Varying a minibinder against TsaE

A glutamate projects from a helix of TsaE, offering both a charged tip and a short hydrocarbon stem, close to a valine and to loops rich in proline and glycine. This patch of TsaE, a protein of tRNA threonylcarbamoyladenosine biosynthesis, is the target of a 70-residue minibinder.

Target sequence: MIRELTRPELEAEGESLGRSLPPGSLLACEGDLGAGKTTFIQAIARGLGVTGHATSPTYALVHRYRGRRGPVFHLDCYRLRTPEEARDLDWERLVSEGDSILVEWPEQAGAWLPAPSRRYRLHHLVDAGRRGLEEL

Starting binder: QDYFEGMGPEAREQMRIFMSQTKGFSAESYKEFMEKRMKGFKERGISEKDLKLMKKRMEEKLKELEEAEQ

Computed backbone of the complex, before any changes:
Amino acid sequence: MIRELTRPELEAEGESLGRSLPPGSLLACEGDLGAGKTTFIQAIARGLGVTGHATSPTYALVHRYRGRRGPVFHLDCYRLRTPEEARDLDWERLVSEGDSILVEWPEQAGAWLPAPSRRYRLHHLVDAGRRGLEEL
Amino acid sequence: QDYFEGMGPEAREQMRIFMSQTKGFSAESYKEFMEKRMKGFKERGISEKDLKLMKKRMEEKLKELEEAEQ
């Protein structure tokens, strides 16, 4: 079922999801460019208690934030040059250390992405003031 | 594969995800993640019977990993 949401509604949904997301979650968000993935992911991060800047932004692919329960990792896989770069990410460390991992463009990581706990897809709609949100 | 035997549908799905996420982990990383995920399973409303079974299977795998690293 695709829910049609305004930007404030999408943000409210993301914040609510972040507040209820269990520790150890890997959440993957798919969708075309500009479909609302970053807006949704940032809202989820706020629900997890992220309020500050990334604490170790060494590389553009992986951003580490302080959340309420522990580290929140945000990966934007669009920036991968090859799927093999996802293999070279230390997934074991990210998964074991992170309270939550939030992934945009999971398809760019190919088979190297561990199975997500939650999967979402964002959709463009005819009404440009709204986005479709679908849990997969 | 007996890791899923006796579990209800939700517990089975969560075990499948967990096993996929921990493939290739060291015993140390596996244990840390196992403890984190068990906490979340309780919050998801999985039955106490299934939680005990899941924990048992996860600990069996952990012991296997620890032995392989000896």

Every structure here is computed, and every verdict on binding comes from a prediction, not a measurement.

At the start, binder helix 1 lies against the target loop from P114 to S117. The binder's F25 and S26, in a connecting loop, meet the glutamate, target E92, while binder helix 2 runs from there toward target P23 and G24. Each round makes substitutions in the binder, working from the best design so far and being compared with it.

Round 1. In helix 2, binder E32 grazes target S96, and binder R44 sits near the like charge of target R118. What does E32K/R44Q do?

Prediction: The pair is predicted to boost binding and is carried forward. K32 still only grazes target S96, while Q44 rests against target P22. Binder R37 gains a hydrogen bond to the backbone of target P23, and binder S20 loses its bond to target A115. Relief of charge repulsion is a plausible cause, though neither substitution is tested alone.

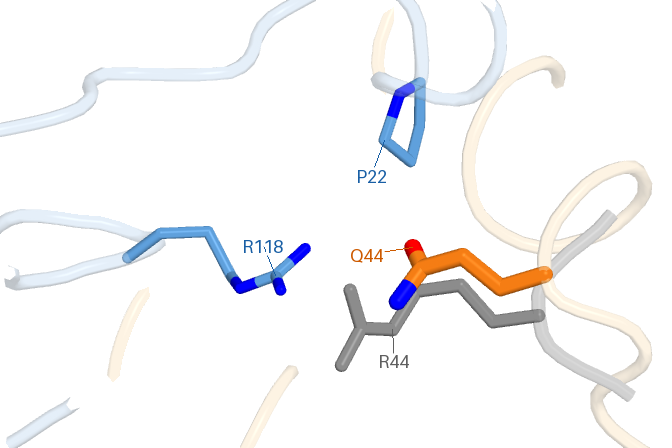
R44Q near target P22 and R118, with the old side chain gray, the new one orange and target residues blue. The close-ups each come from a single predicted structure, whose polar contacts are dashed; only those that persist from model to model count as bonds in the text.

Round 2. Binder G40, in helix 2, lightly brushes target P22 and P23. How does G40L fare?

Prediction: The predicted effect is strongly negative, and the binder can no longer be placed reliably. Glycine has no side chain, so it probably lets the helix approach the prolines more closely than leucine allows.

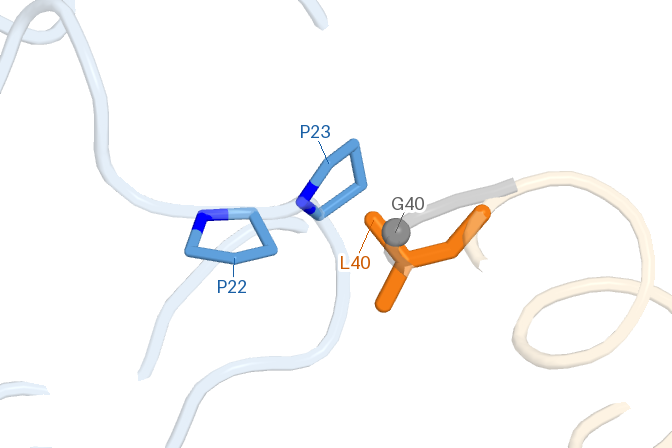
G40L beside target P22 and P23.

Round 3. Binder Q21, in helix 1, lies against target A115 and hydrogen-bonds to its backbone and to target S117. Binder R37, in helix 2, bonds to the backbone of target P23 and touches target G24. What follows from Q21N/R37L?

Prediction: This is expected to hurt binding badly, and no dependable complex emerges. The shorter asparagine may fail to reach glutamine's partners, but its effect cannot be separated from leucine's.

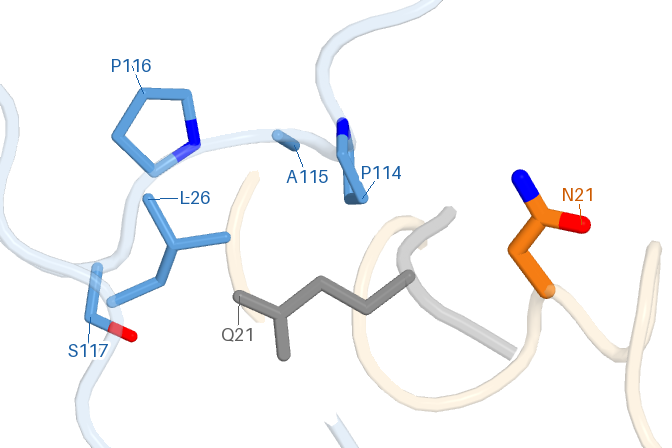
Q21N laid onto the earlier design's pose, near target L26 and P114 to S117.

Round 4. Binder I17, in helix 1, leans on target S117. What happens with I17H?

Prediction: Histidine is predicted to diminish binding sharply, leaving the binder's position uncertain. A flat, polar ring may be a poor match for the space that a branched hydrocarbon fills.

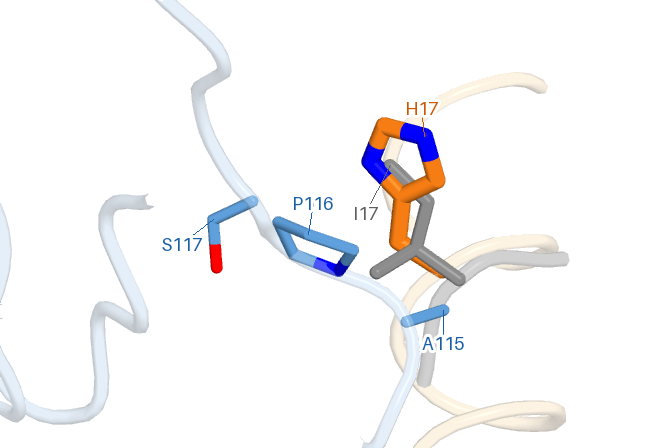
I17H with target A115, P116 and S117.

Round 5. Binder S29, in helix 2, sits against target E92 and hydrogen-bonds to it. What is the effect of S29Y?

Prediction: It is expected to hurt. Tyrosine spreads over target E92, R93 and S96, but the hydrogen bond is gone. Broader contact apparently does not make up for a small hydroxyl placed right at the carboxylate.

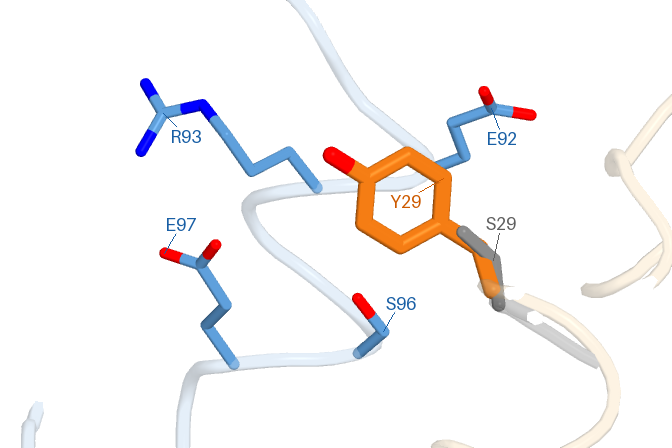
S29Y with target E92, R93, S96 and E97.

Round 6. Binder R37 still touches target G24 and bonds to the backbone of target P23. How does R37F compare?

Prediction: The predicted effect is positive, and F37 is kept. The ring makes no lasting contact with the target. In binder helix 1, S20 now rests on target A115 and regains its backbone hydrogen bond, while Q21 loses its bond to target S117. The ring's contacts do not explain the gain, which may come from a shift in how the binder sits.

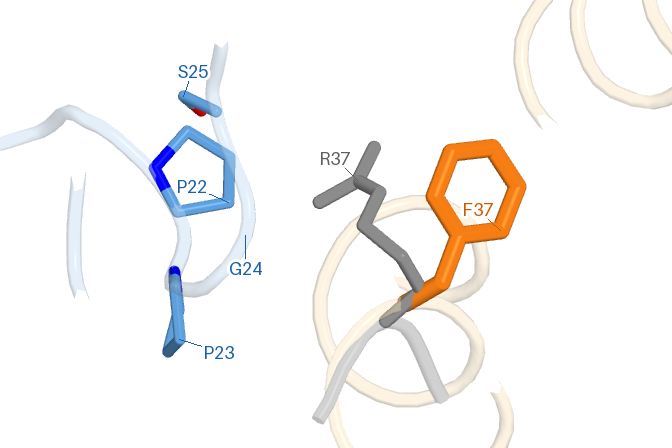
R37F beside target P22, P23, G24 and S25.

Round 7. Binder G40 now just skims target P22. What does adding a methyl group through G40A do?

Prediction: Alanine is predicted to diminish binding greatly, with no trustworthy arrangement of the two chains. Even a methyl seems to crowd the approach to the prolines.

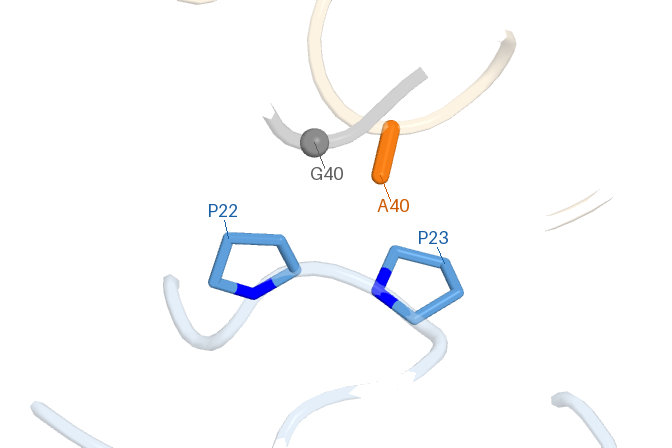
G40A next to target P22 and P23.

Round 8. From the binder's loop, F25 presses against target E92 and V95. What comes of F25N?

Prediction: The predicted effect is large and negative, and the binder finds no clear placement. A small polar amide probably cannot cover the valine and the glutamate's stem as the phenyl ring does.

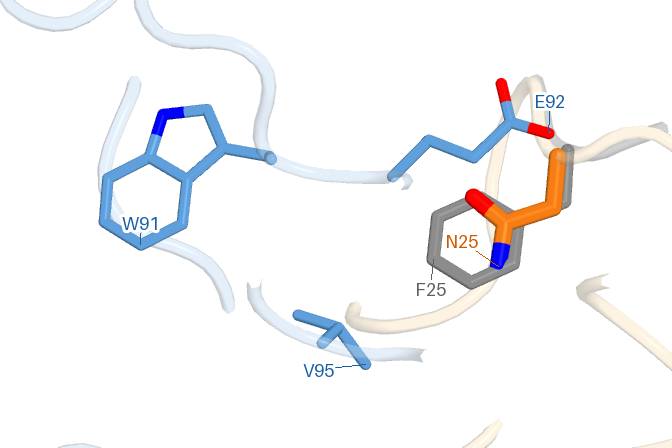
F25N laid onto the earlier design's pose, with target W91, E92 and V95.

Round 9. F25H puts a different aromatic ring where binder F25 meets target E92 and V95. How does it fare?

Prediction: It too is expected to hurt severely, again without a reliable complex. Histidine is smaller and more polar than phenylalanine, which suggests that this spot needs hydrophobic surface and that aromaticity alone is insufficient.

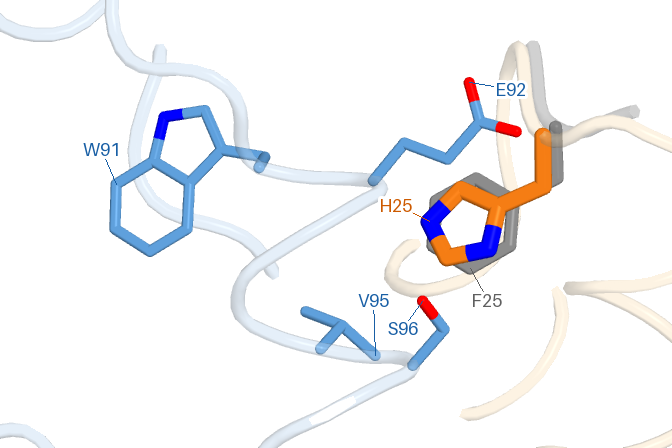
F25H laid onto the earlier design's pose, with target W91, E92, V95 and S96.

Round 10. Binder S29 retains its contact and hydrogen bond with target E92. What does S29E bring?

Prediction: Glutamate is predicted to diminish binding steeply, and the bound position becomes unclear. It replaces a hydrogen-bond donor with a negative charge, which target E92 would likely repel.

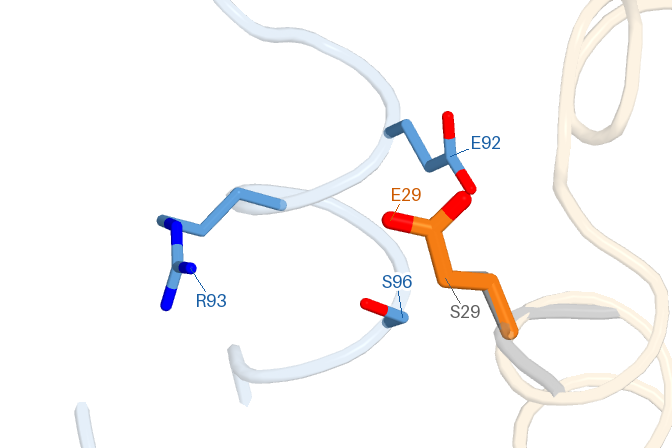
S29E laid onto the earlier design's pose, near target E92, R93 and S96.

Round 11. Binder S20, in helix 1, touches target A115 and bonds to its backbone. Binder K36, in helix 2, lies along target P23 and G24 and bonds to the backbone of target V95, S96 and G98. What about S20W/K36S?

Prediction: Together they are expected to hurt a great deal, and no convincing complex forms. Serine cannot match lysine's reach toward the backbone carbonyls, and tryptophan may be too bulky. Either or both could be responsible.

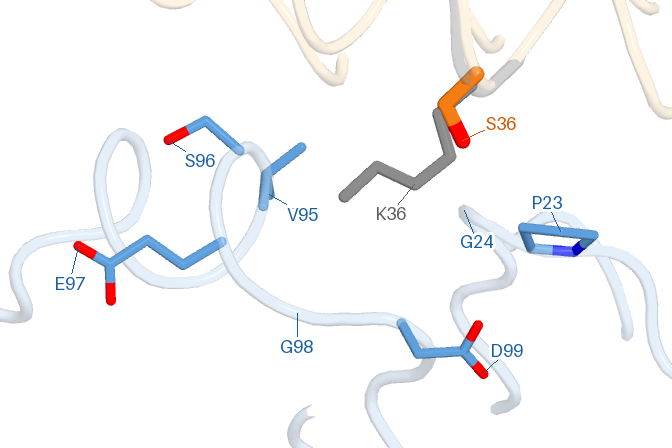
K36S laid onto the earlier design's pose, among target P23, G24 and V95 to D99.

Round 12. Binder F33, in helix 2, contacts target G24 and V95. What results from F33T?

Prediction: Threonine is predicted to boost binding and joins the best design so far. It only brushes target V95 and S96, but binder Q21 now reaches target L26, and binder F37 settles on target G24. Removing the large ring may let these other side chains fit more closely.

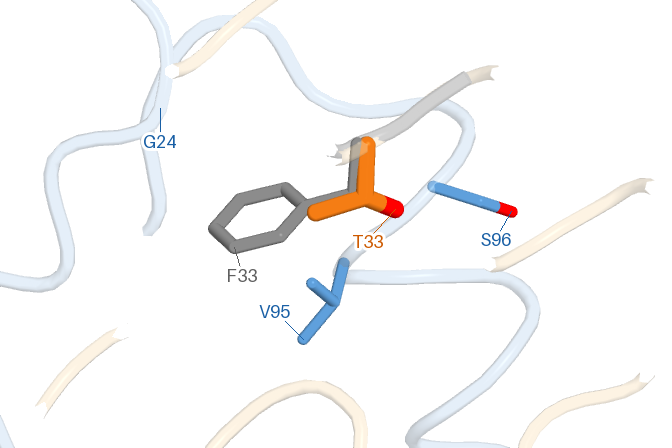
F33T with target G24, V95 and S96.

Round 13. Binder I17 continues to rest on target S117. How does I17M compare?

Prediction: The predicted effect is heavily negative. Methionine still touches target S117, but binder S20 loses both its contact and its hydrogen bond with target A115, and binder Q21 parts from target L26. The longer, unbranched chain may nudge helix 1 out of place.

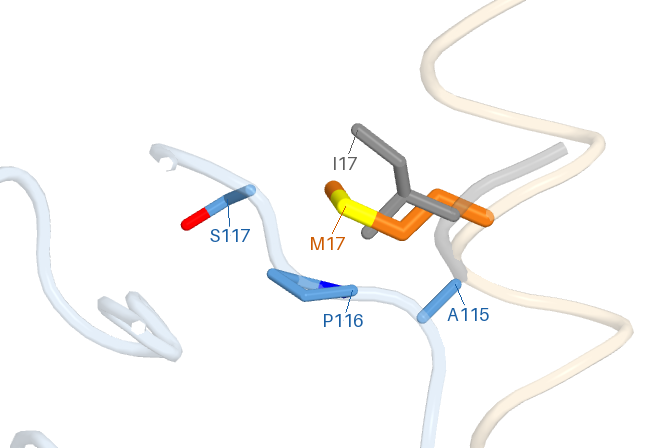
I17M beside target A115, P116 and S117.

Round 14. With T33 in the binder, G40 makes glancing contact with target P22 and P23. What does G40A do in this setting?

Prediction: It is expected to hurt, though less drastically than in round 7. Alanine skims the same prolines, so the contacts alone do not explain the loss. Tight clearance remains a reasonable inference.

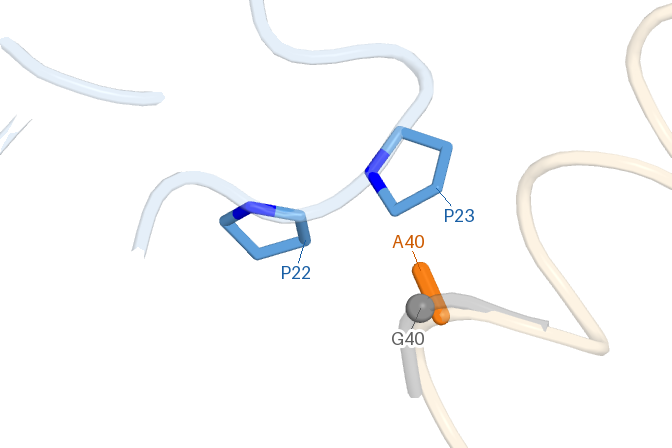
G40A with target P22 and P23.

Round 15. Binder S20 lies against target A115, hydrogen-bonded to its backbone. What is the effect of S20L?

Prediction: Predicted binding is essentially unchanged, and serine stays. Leucine touches target A115 without the hydrogen bond, while binder Q21 loses contact with target L26 and P114. Added hydrophobic surface may offset these losses.

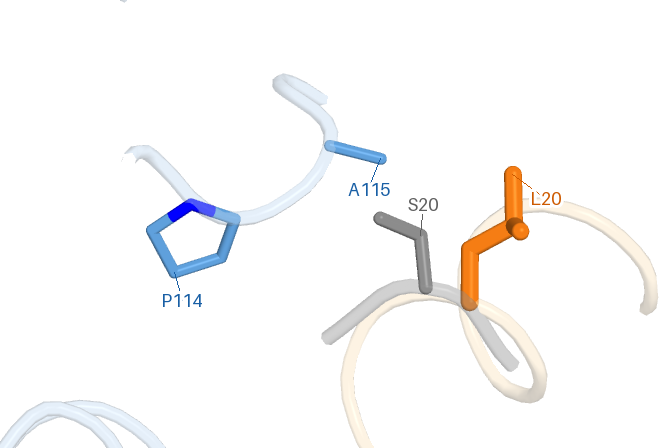
S20L near target P114 and A115.

Round 16. Binder Q21 nestles against target L26 and P114 and bonds to the backbone of target A115. Binder K36 crosses target P23 and G24 to bond with the backbone of target V95, S96 and G98. What does Q21F/K36Y do?

Prediction: The pair is predicted to diminish binding drastically, with no credible placement. Phenylalanine lacks glutamine's hydrogen-bonding amide, and tyrosine lacks lysine's flexible, charged end. Lost backbone bonds are a likely cause, though each substitution's share is unknown.

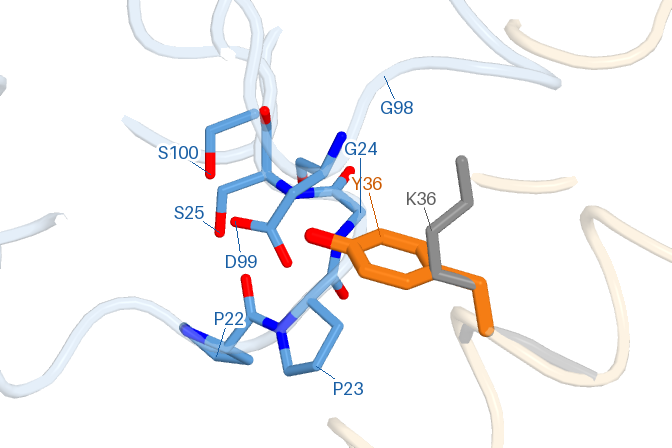
K36Y laid onto the earlier design's pose, near target P22 to S25 and G98 to S100.

Round 17. Binder I17 touches target S117, and binder S29 hydrogen-bonds to target E92. How does I17Y/S29E fare?

Prediction: The predicted effect is strongly negative, and the complex is left unresolved. S29E was very damaging alone in round 10, so charge repulsion could suffice. Tyrosine's own effect cannot be read from this pair.

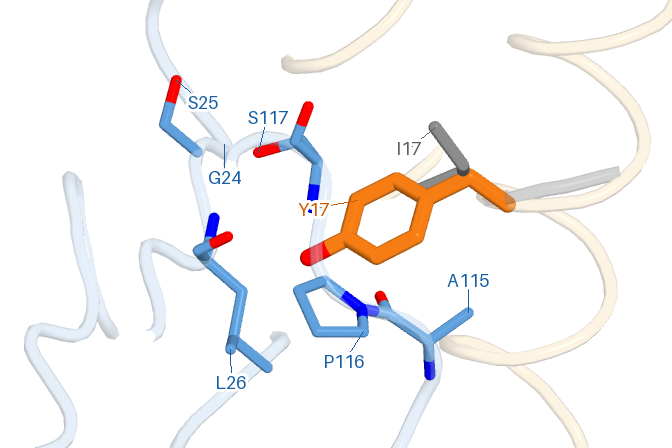
I17Y laid onto the earlier design's pose, near target G24 to L26 and A115 to S117.

Round 18. I17V trims one carbon from binder I17, which leans on target S117. What follows?

Prediction: It is expected neither to help nor to hurt appreciably, so isoleucine remains. Valine keeps the contact with target S117. Set beside histidine and methionine, it suggests a preference for a compact, beta-branched hydrocarbon.

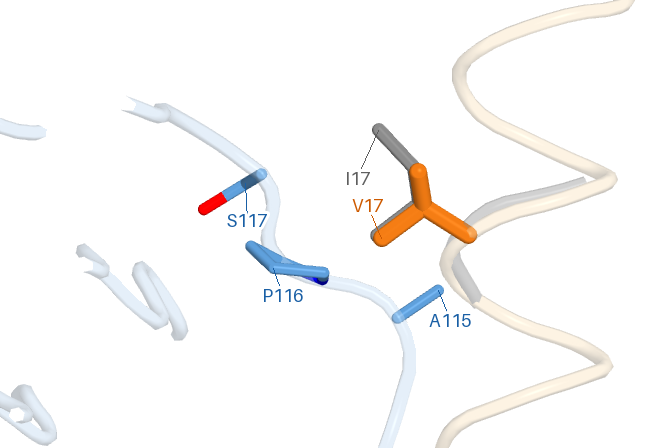
I17V with target A115, P116 and S117.

The best design overall is that of round 12. It carries E32K/F33T/R37F/R44Q, which together are predicted to boost binding greatly over the start. In its modelled complex, binder K32 rests on target S96, binder F37 on target G24 and binder Q44 on target P22.

Final binder: QDYFEGMGPEAREQMRIFMSQTKGFSAESYKKTMEKFMKGFKEQGISEKDLKLMKKRMEEKLKELEEAEQ

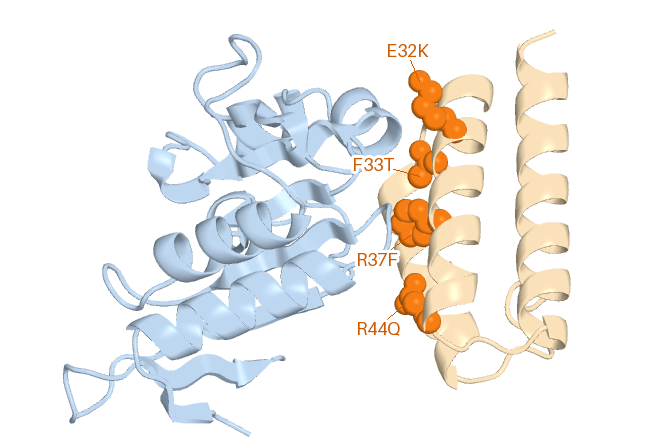
The whole final complex, with the target pale blue, the binder pale orange and side chains that differ from the start as orange spheres.

Around target E92 and V95, the predictions favor a hydrophobic ring at binder position 25 and a small hydrogen-bond donor at 29, with binder S26 also bonding to the glutamate. For the target's exposed backbone, they favor long polar side chains such as binder Q21 and K36, although these were changed only in pairs. Binder position 17 suits isoleucine or valine, position 20 accepts serine or leucine, and position 40 does best as glycine.

Along binder helix 2, the predictions prefer threonine to phenylalanine at 33, phenylalanine to arginine at 37, and lysine at 32 together with a neutral glutamine at 44. They argue against polar replacements at 25, an acid or a bulky ring at 29, histidine or methionine at 17, and added bulk at 40, where the helix passes the target's prolines.